Minibinder variants against a DUF4326 domain-containing protein

A tryptophan on one of the target's helices sits at the center of this site, with a phenylalanine nearby, charged residues along the same helix and hydrophobic loop residues alongside. The target is a DUF4326 domain-containing protein from Caudoviricetes, and the binder is a helical minibinder of 91 residues. All structures and binding outcomes here are computed predictions, not measurements.

Target sequence: MCTVVNKYKVDMNDADIVYIGRGSEWGNPFSHKDGTKAIVQVKTVAEAIQEYRKWLWFQIKSGIVTIDMLKALDGKRLACYCAPNPCHGNIIKQAVRWAKEQK

Starting binder: GLEEMKREKRRLRRMVAEIRDPEDREIYSYVIEFAQMIIERIEELQRREPRSERDAREIRRFIRRGKRFLRWLLRKIREELERLLRRQRQQ

Here is the predicted structure of the unmutated complex.
């Protein structure tokens, strides 16, 4: 099982921490925030998460993100600025759960 | 440049139309639309009138970042479409 944690509430040097925010391979290119900070601007947080789901599943289908990469996140704490607010980390958690169920 | 990347996106869209599997076609159609959204964002930023020199530098930075991401994305789409269509033709 992996969890989403607030980057400011954990020691980022801990070995079980994986940064998933902007600048990482797990970052969300979609943002509802004012236009010069996102690669793609959307209207709401919910839309940013919905678009990230589609983006992540493209990466999985295409092999950019492998099942092994997802399984490597199991047992990790996924750090971003958003927790406990909804964010793309929840989509990653779902993908990790799915990956563990694959043969 | 951006015009070259727009031409590449159009070529990739035509390749997506050749996909036989409906699920794959839908996934890759989505990614082409994602690339289009990035293009439209870059074009909007290119038209924006800066309010200051600081704003101008930030706009230029985001345009460079967007173009870099778009170029990477288009390359990845092409690689996957070529692989997928090659396999499709061998079946």

The starting design, which is the first lead, meets the target through helices 2 and 3. Binder F34, F69, W72 and L73 surround the tryptophan, target W55, while binder I27, Y28 and V31 cover target F58.

1. Predicted binding after R41F is weaker than in the current lead. Binder R41, on helix 2, hydrogen-bonds to the backbone of target G35 and rests against target I39. A phenyl ring cannot make that bond, which may explain the loss, although the variant has no reliable modelled placement.

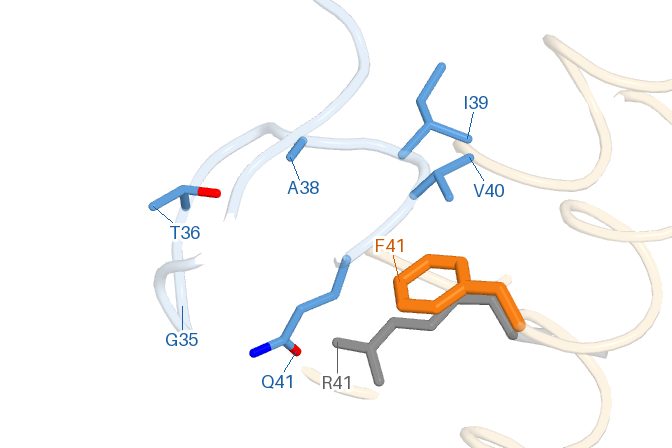
R41F, with the old side chain in gray, the new one in orange, and target residues including G35, I39 and V40 in blue. Dashes in these pictures mark polar contacts in a single prediction; the description keeps to bonds found in a majority of the models.

2. The predicted effect of R41G on binding, judged against the current lead, is a reduction. The modelled complex is uncertain, but glycine has no side chain to reach target G35 or I39, and it tends to loosen a helix.

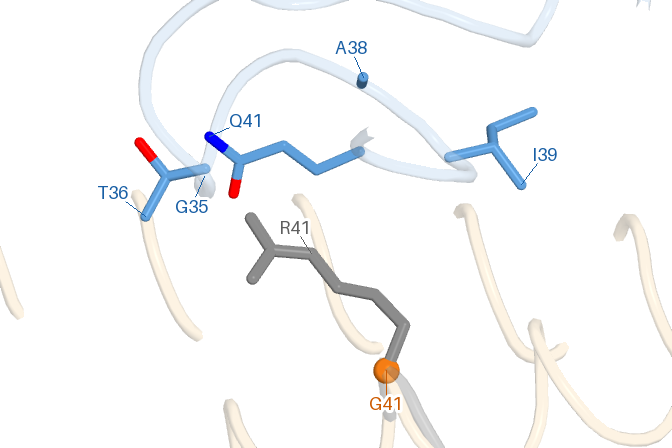
R41G laid onto the earlier design's pose, near target G35, A38 and I39.

3. Against the current lead, R41K is predicted to give a poorer binder. Lysine keeps the positive charge, so charge alone seems insufficient beside target G35 and I39. Hydrogen-bond geometry may matter, but there is no dependable pose to confirm it.

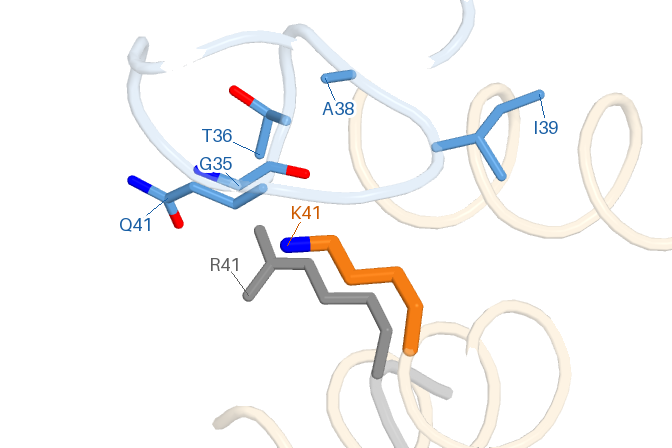
R41K beside target G35, T36 and I39.

4. Once L73F is introduced, the modelled interaction weakens sharply. Binder L73, on helix 3, lies against target W55. The variant cannot be placed with confidence; plausibly the larger, rigid ring crowds a spot that leucine fits.

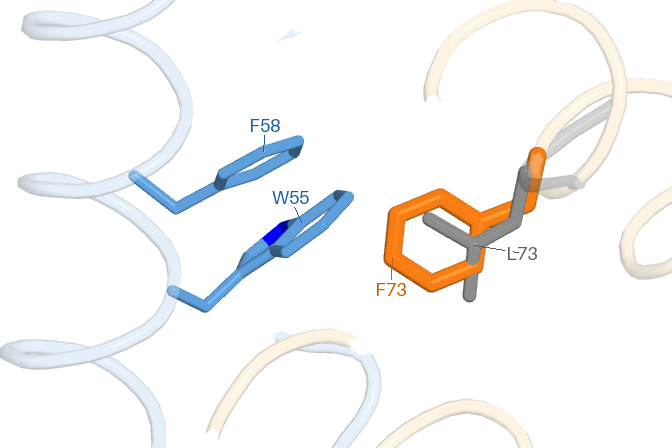
L73F superimposed on the earlier design's pose, with target W55 and F58.

5. Variant I27V has higher predicted affinity and becomes the current lead. On helix 2, binder I27 touches target F58 and K61, whereas V27 keeps only the contact with F58. Valine is still hydrophobic and one carbon smaller, so it may fit more easily, but the contacts alone do not explain the gain.

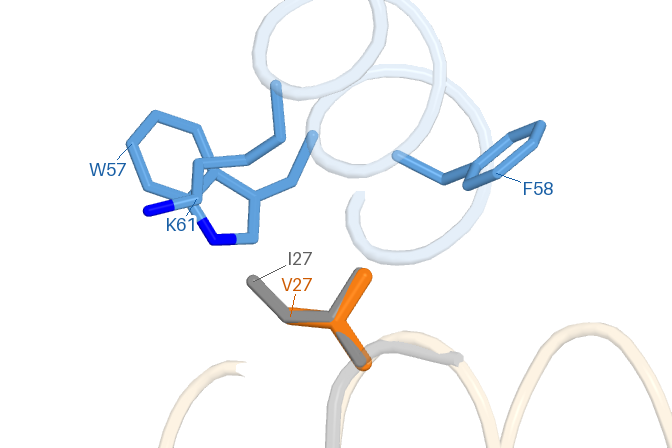
I27V with target W57, F58 and K61.

6. For Y30A, the computed call is far worse than the current lead. Binder Y30, on helix 2, hydrogen-bonds to both the side chain and backbone of target E51 and leans on target K54. Alanine offers neither the ring nor the hydroxyl, a likely reason that no convincing complex emerges.

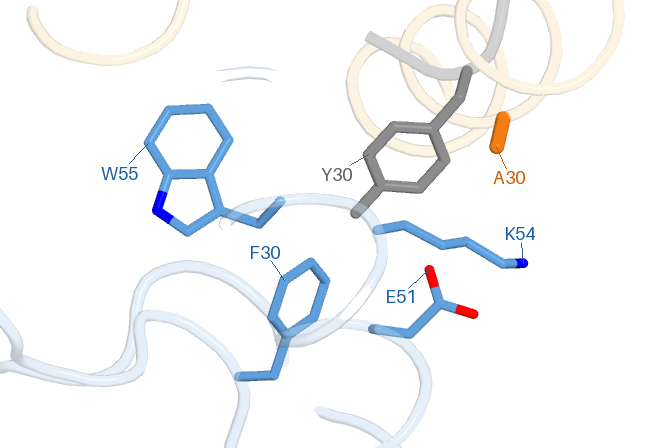
Y30A among target F30, E51, K54 and W55.

7. Binding after F69R is predicted to be much weaker. Binder F69, on helix 3, spans target I39 and W55, linking the loop to the helix. Arginine's position is unresolved, but burying a charge between these nonpolar side chains is probably costly.

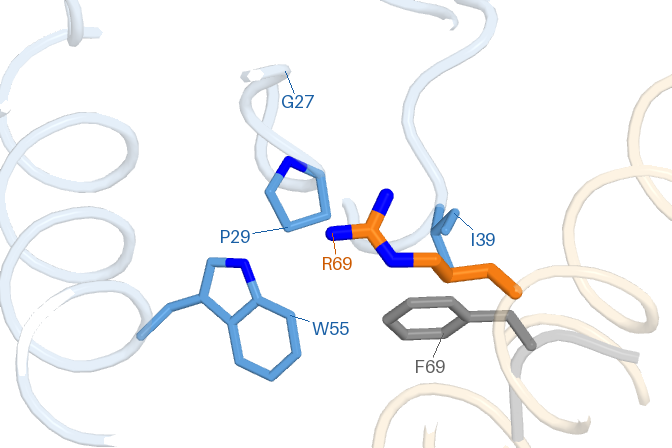
F69R near target P29, I39 and W55.

8. The computed effect of E23L, relative to the current lead, is a reduction in binding. Binder E23, on helix 2, only grazes target W57 and K61, and leucine makes no lasting contact. Glutamate may contribute a loose attraction to the lysine that a nonpolar side chain cannot.

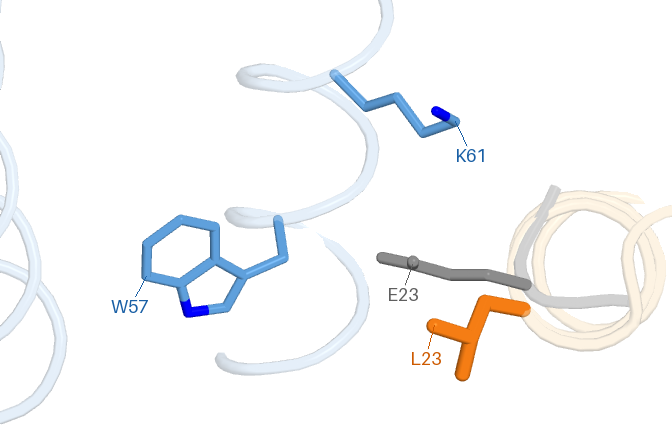
E23L beside target W57 and K61.

9. Against the current lead, Y30R with L73K is predicted to leave a far poorer binder, with no trustworthy pose. The pair removes the ring beside target E51 and K54 and the leucine against target W55, putting a flexible, positive side chain in each place. Either replacement could be responsible, or both.

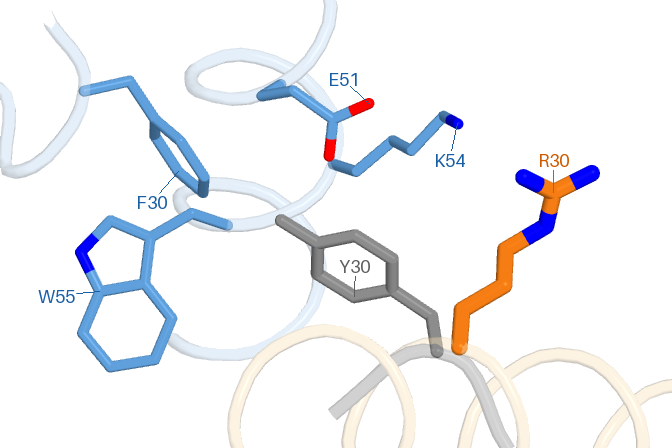
Y30R laid onto the earlier design's pose, with target E51, K54 and W55.

10. Once E23Y and F69W are introduced, the predicted interaction weakens greatly, and the binder's placement becomes uncertain. Tyrosine removes the negative charge near target K61, while tryptophan may be too bulky for the space by target I39 and W55. The variant does not separate these effects.

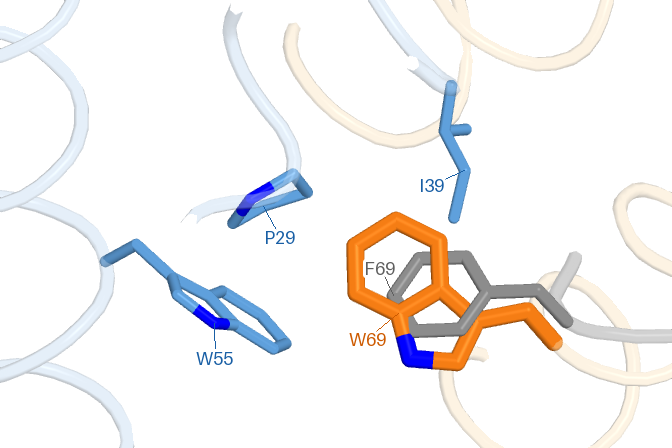
F69W with target P29, I39 and W55.

11. The variant carrying D24E and Y30F has lower predicted affinity than the current lead. Binder D24, on helix 2, forms a salt bridge with target K61, which the longer glutamate fails to hold. The new phenylalanine sits against target K54 and W55 but lacks the hydroxyl for bonding to target E51. Both polar losses may contribute.

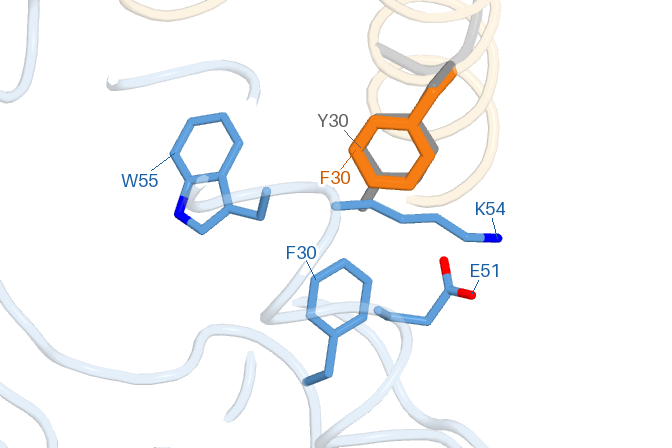
Binder Y30F among target F30, E51, K54 and W55.

12. For I38L, the prediction is far worse binding. Binder I38, on helix 2, presses against target I39, and the leucine variant settles into no clear arrangement. Since the two side chains are isomers, the fit probably depends on where they branch as well as on their hydrophobicity.

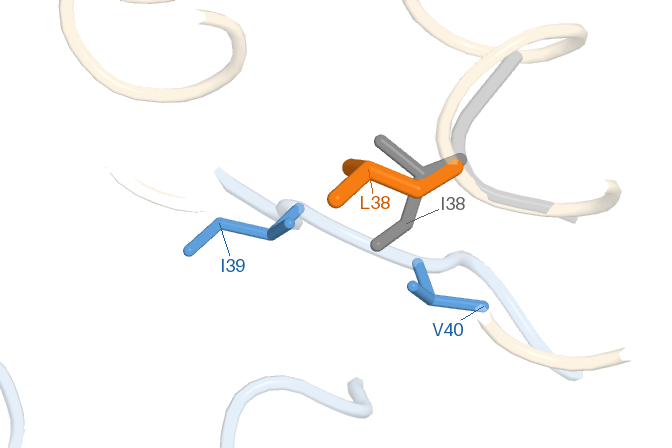
I38L next to target I39 and V40.

13. Predicted binding after R41N with E80A is much stronger, and both replacements join V27 in the current lead. In the preceding lead, binder R41 only brushes target D34, A38, I39 and Q41; the shorter N41 hydrogen-bonds to the backbone of target I39. On helix 3, A80 touches target S62 as E80 does. Elsewhere, binder R65 and R83 gain hydrogen bonds to the backbones of target K37 and S62, respectively, while binder W72 loses contact with target I64. The new backbone bonds may explain the gain, but neither replacement can be credited alone.

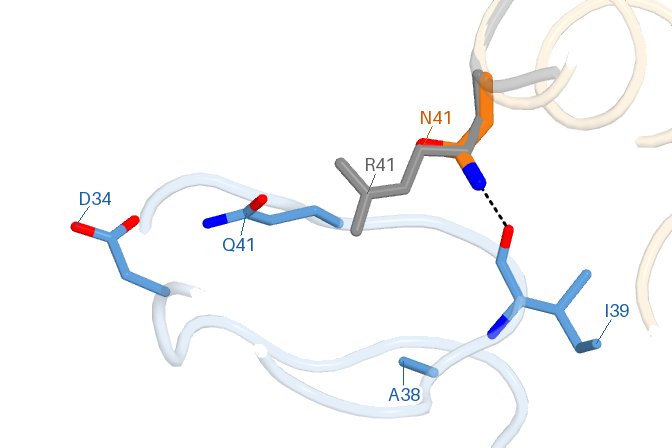
R41N with target D34, A38, I39 and Q41.

14. The modelled effect of L73A, judged against the new lead, is reduced binding. Alanine scarcely reaches target W55, where leucine makes steady contact. Binder I77 comes to rest on target F58, but apparently this does not make up for the lost cover on the tryptophan.

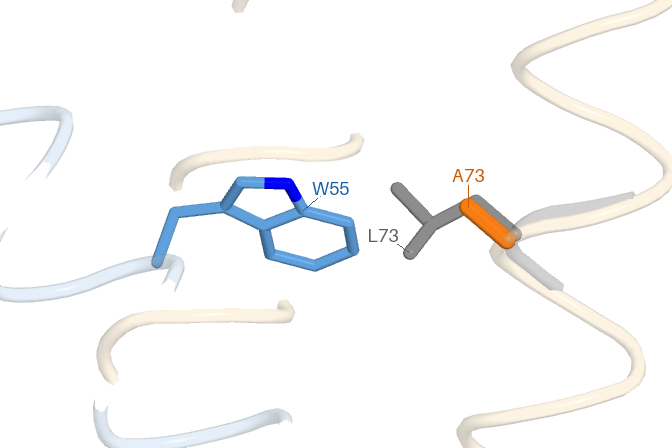
L73A beside target W55.

15. Against the current lead, Y30W is predicted to give a better binder, and it is carried forward. By this stage binder Y30 lies along target K54 and W55 and still bonds to target E51. Tryptophan gives up the bond to the E51 backbone, keeps the other contacts and adds one with target F30. The indole probably suits the spot by combining a broader ring with a hydrogen-bond donor.

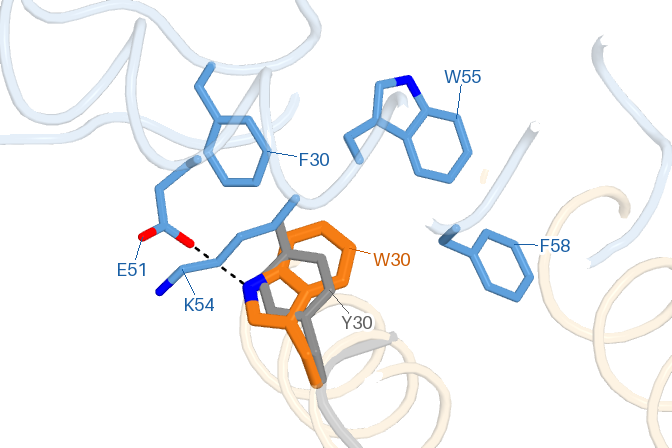
Y30W among target F30, E51, K54, W55 and F58.

16. Once A80G is introduced, the predicted interaction persists about unaltered, and the current lead keeps A80. Glycine loses alanine's steady contact with target S62, which suggests that this contact contributes little.

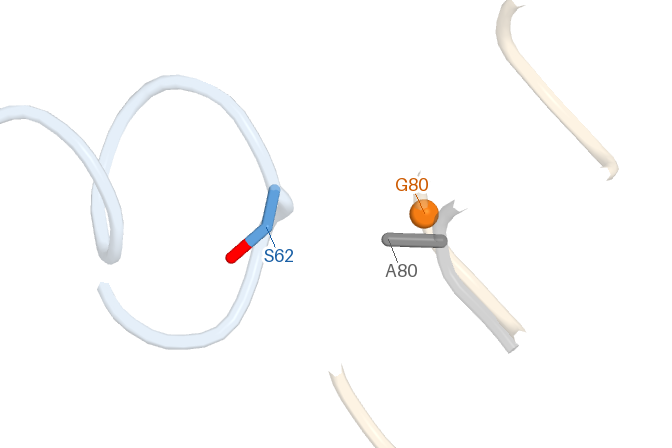
A80G beside target S62.

The best design overall carries I27V, Y30W, R41N and E80A. It is predicted to bind far better than the start, with a confidently modelled interface.

Final binder: GLEEMKREKRRLRRMVAEIRDPEDREVYSWVIEFAQMIIENIEELQRREPRSERDAREIRRFIRRGKRFLRWLLRKIREALERLLRRQRQQ

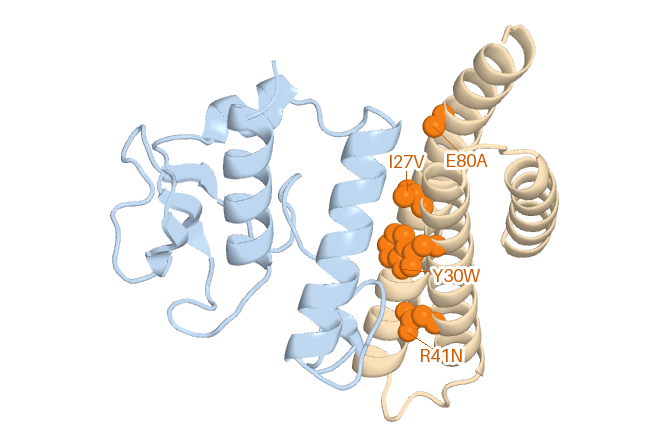
The final complex, with the target in pale blue, the binder in pale orange and the side chains that differ from the start as orange spheres.

The predictions favor a closely fitted hydrophobic core. Binder F34, F69, W72 and L73 gather around target W55; binder V27, Y28 and V31 cover target F58; and binder M37 and I38 meet target V40 and I39. Among the core positions varied, the preferred residues are valine at 27, isoleucine at 38, phenylalanine at 69 and leucine at 73. The others are supported only by their modelled contacts. Binder position 30 favors an aromatic ring that can also donate a hydrogen bond to target E51, with tryptophan ahead of tyrosine.

Around that core, the predictions favor polar side chains of suitable reach. In the final model, binder E23 hydrogen-bonds to target W57, binder D24 pairs with target K61, and binder N41 and R83 bond to the target backbone at I39 and S62. Asparagine at 41 is favored together with alanine at 80, where glycine serves about as well. The predictions argue against putting charge into the core, enlarging or shrinking binder L73, changing the branching of I38, removing the ring at 30, or placing hydrophobic side chains at 23 and 41.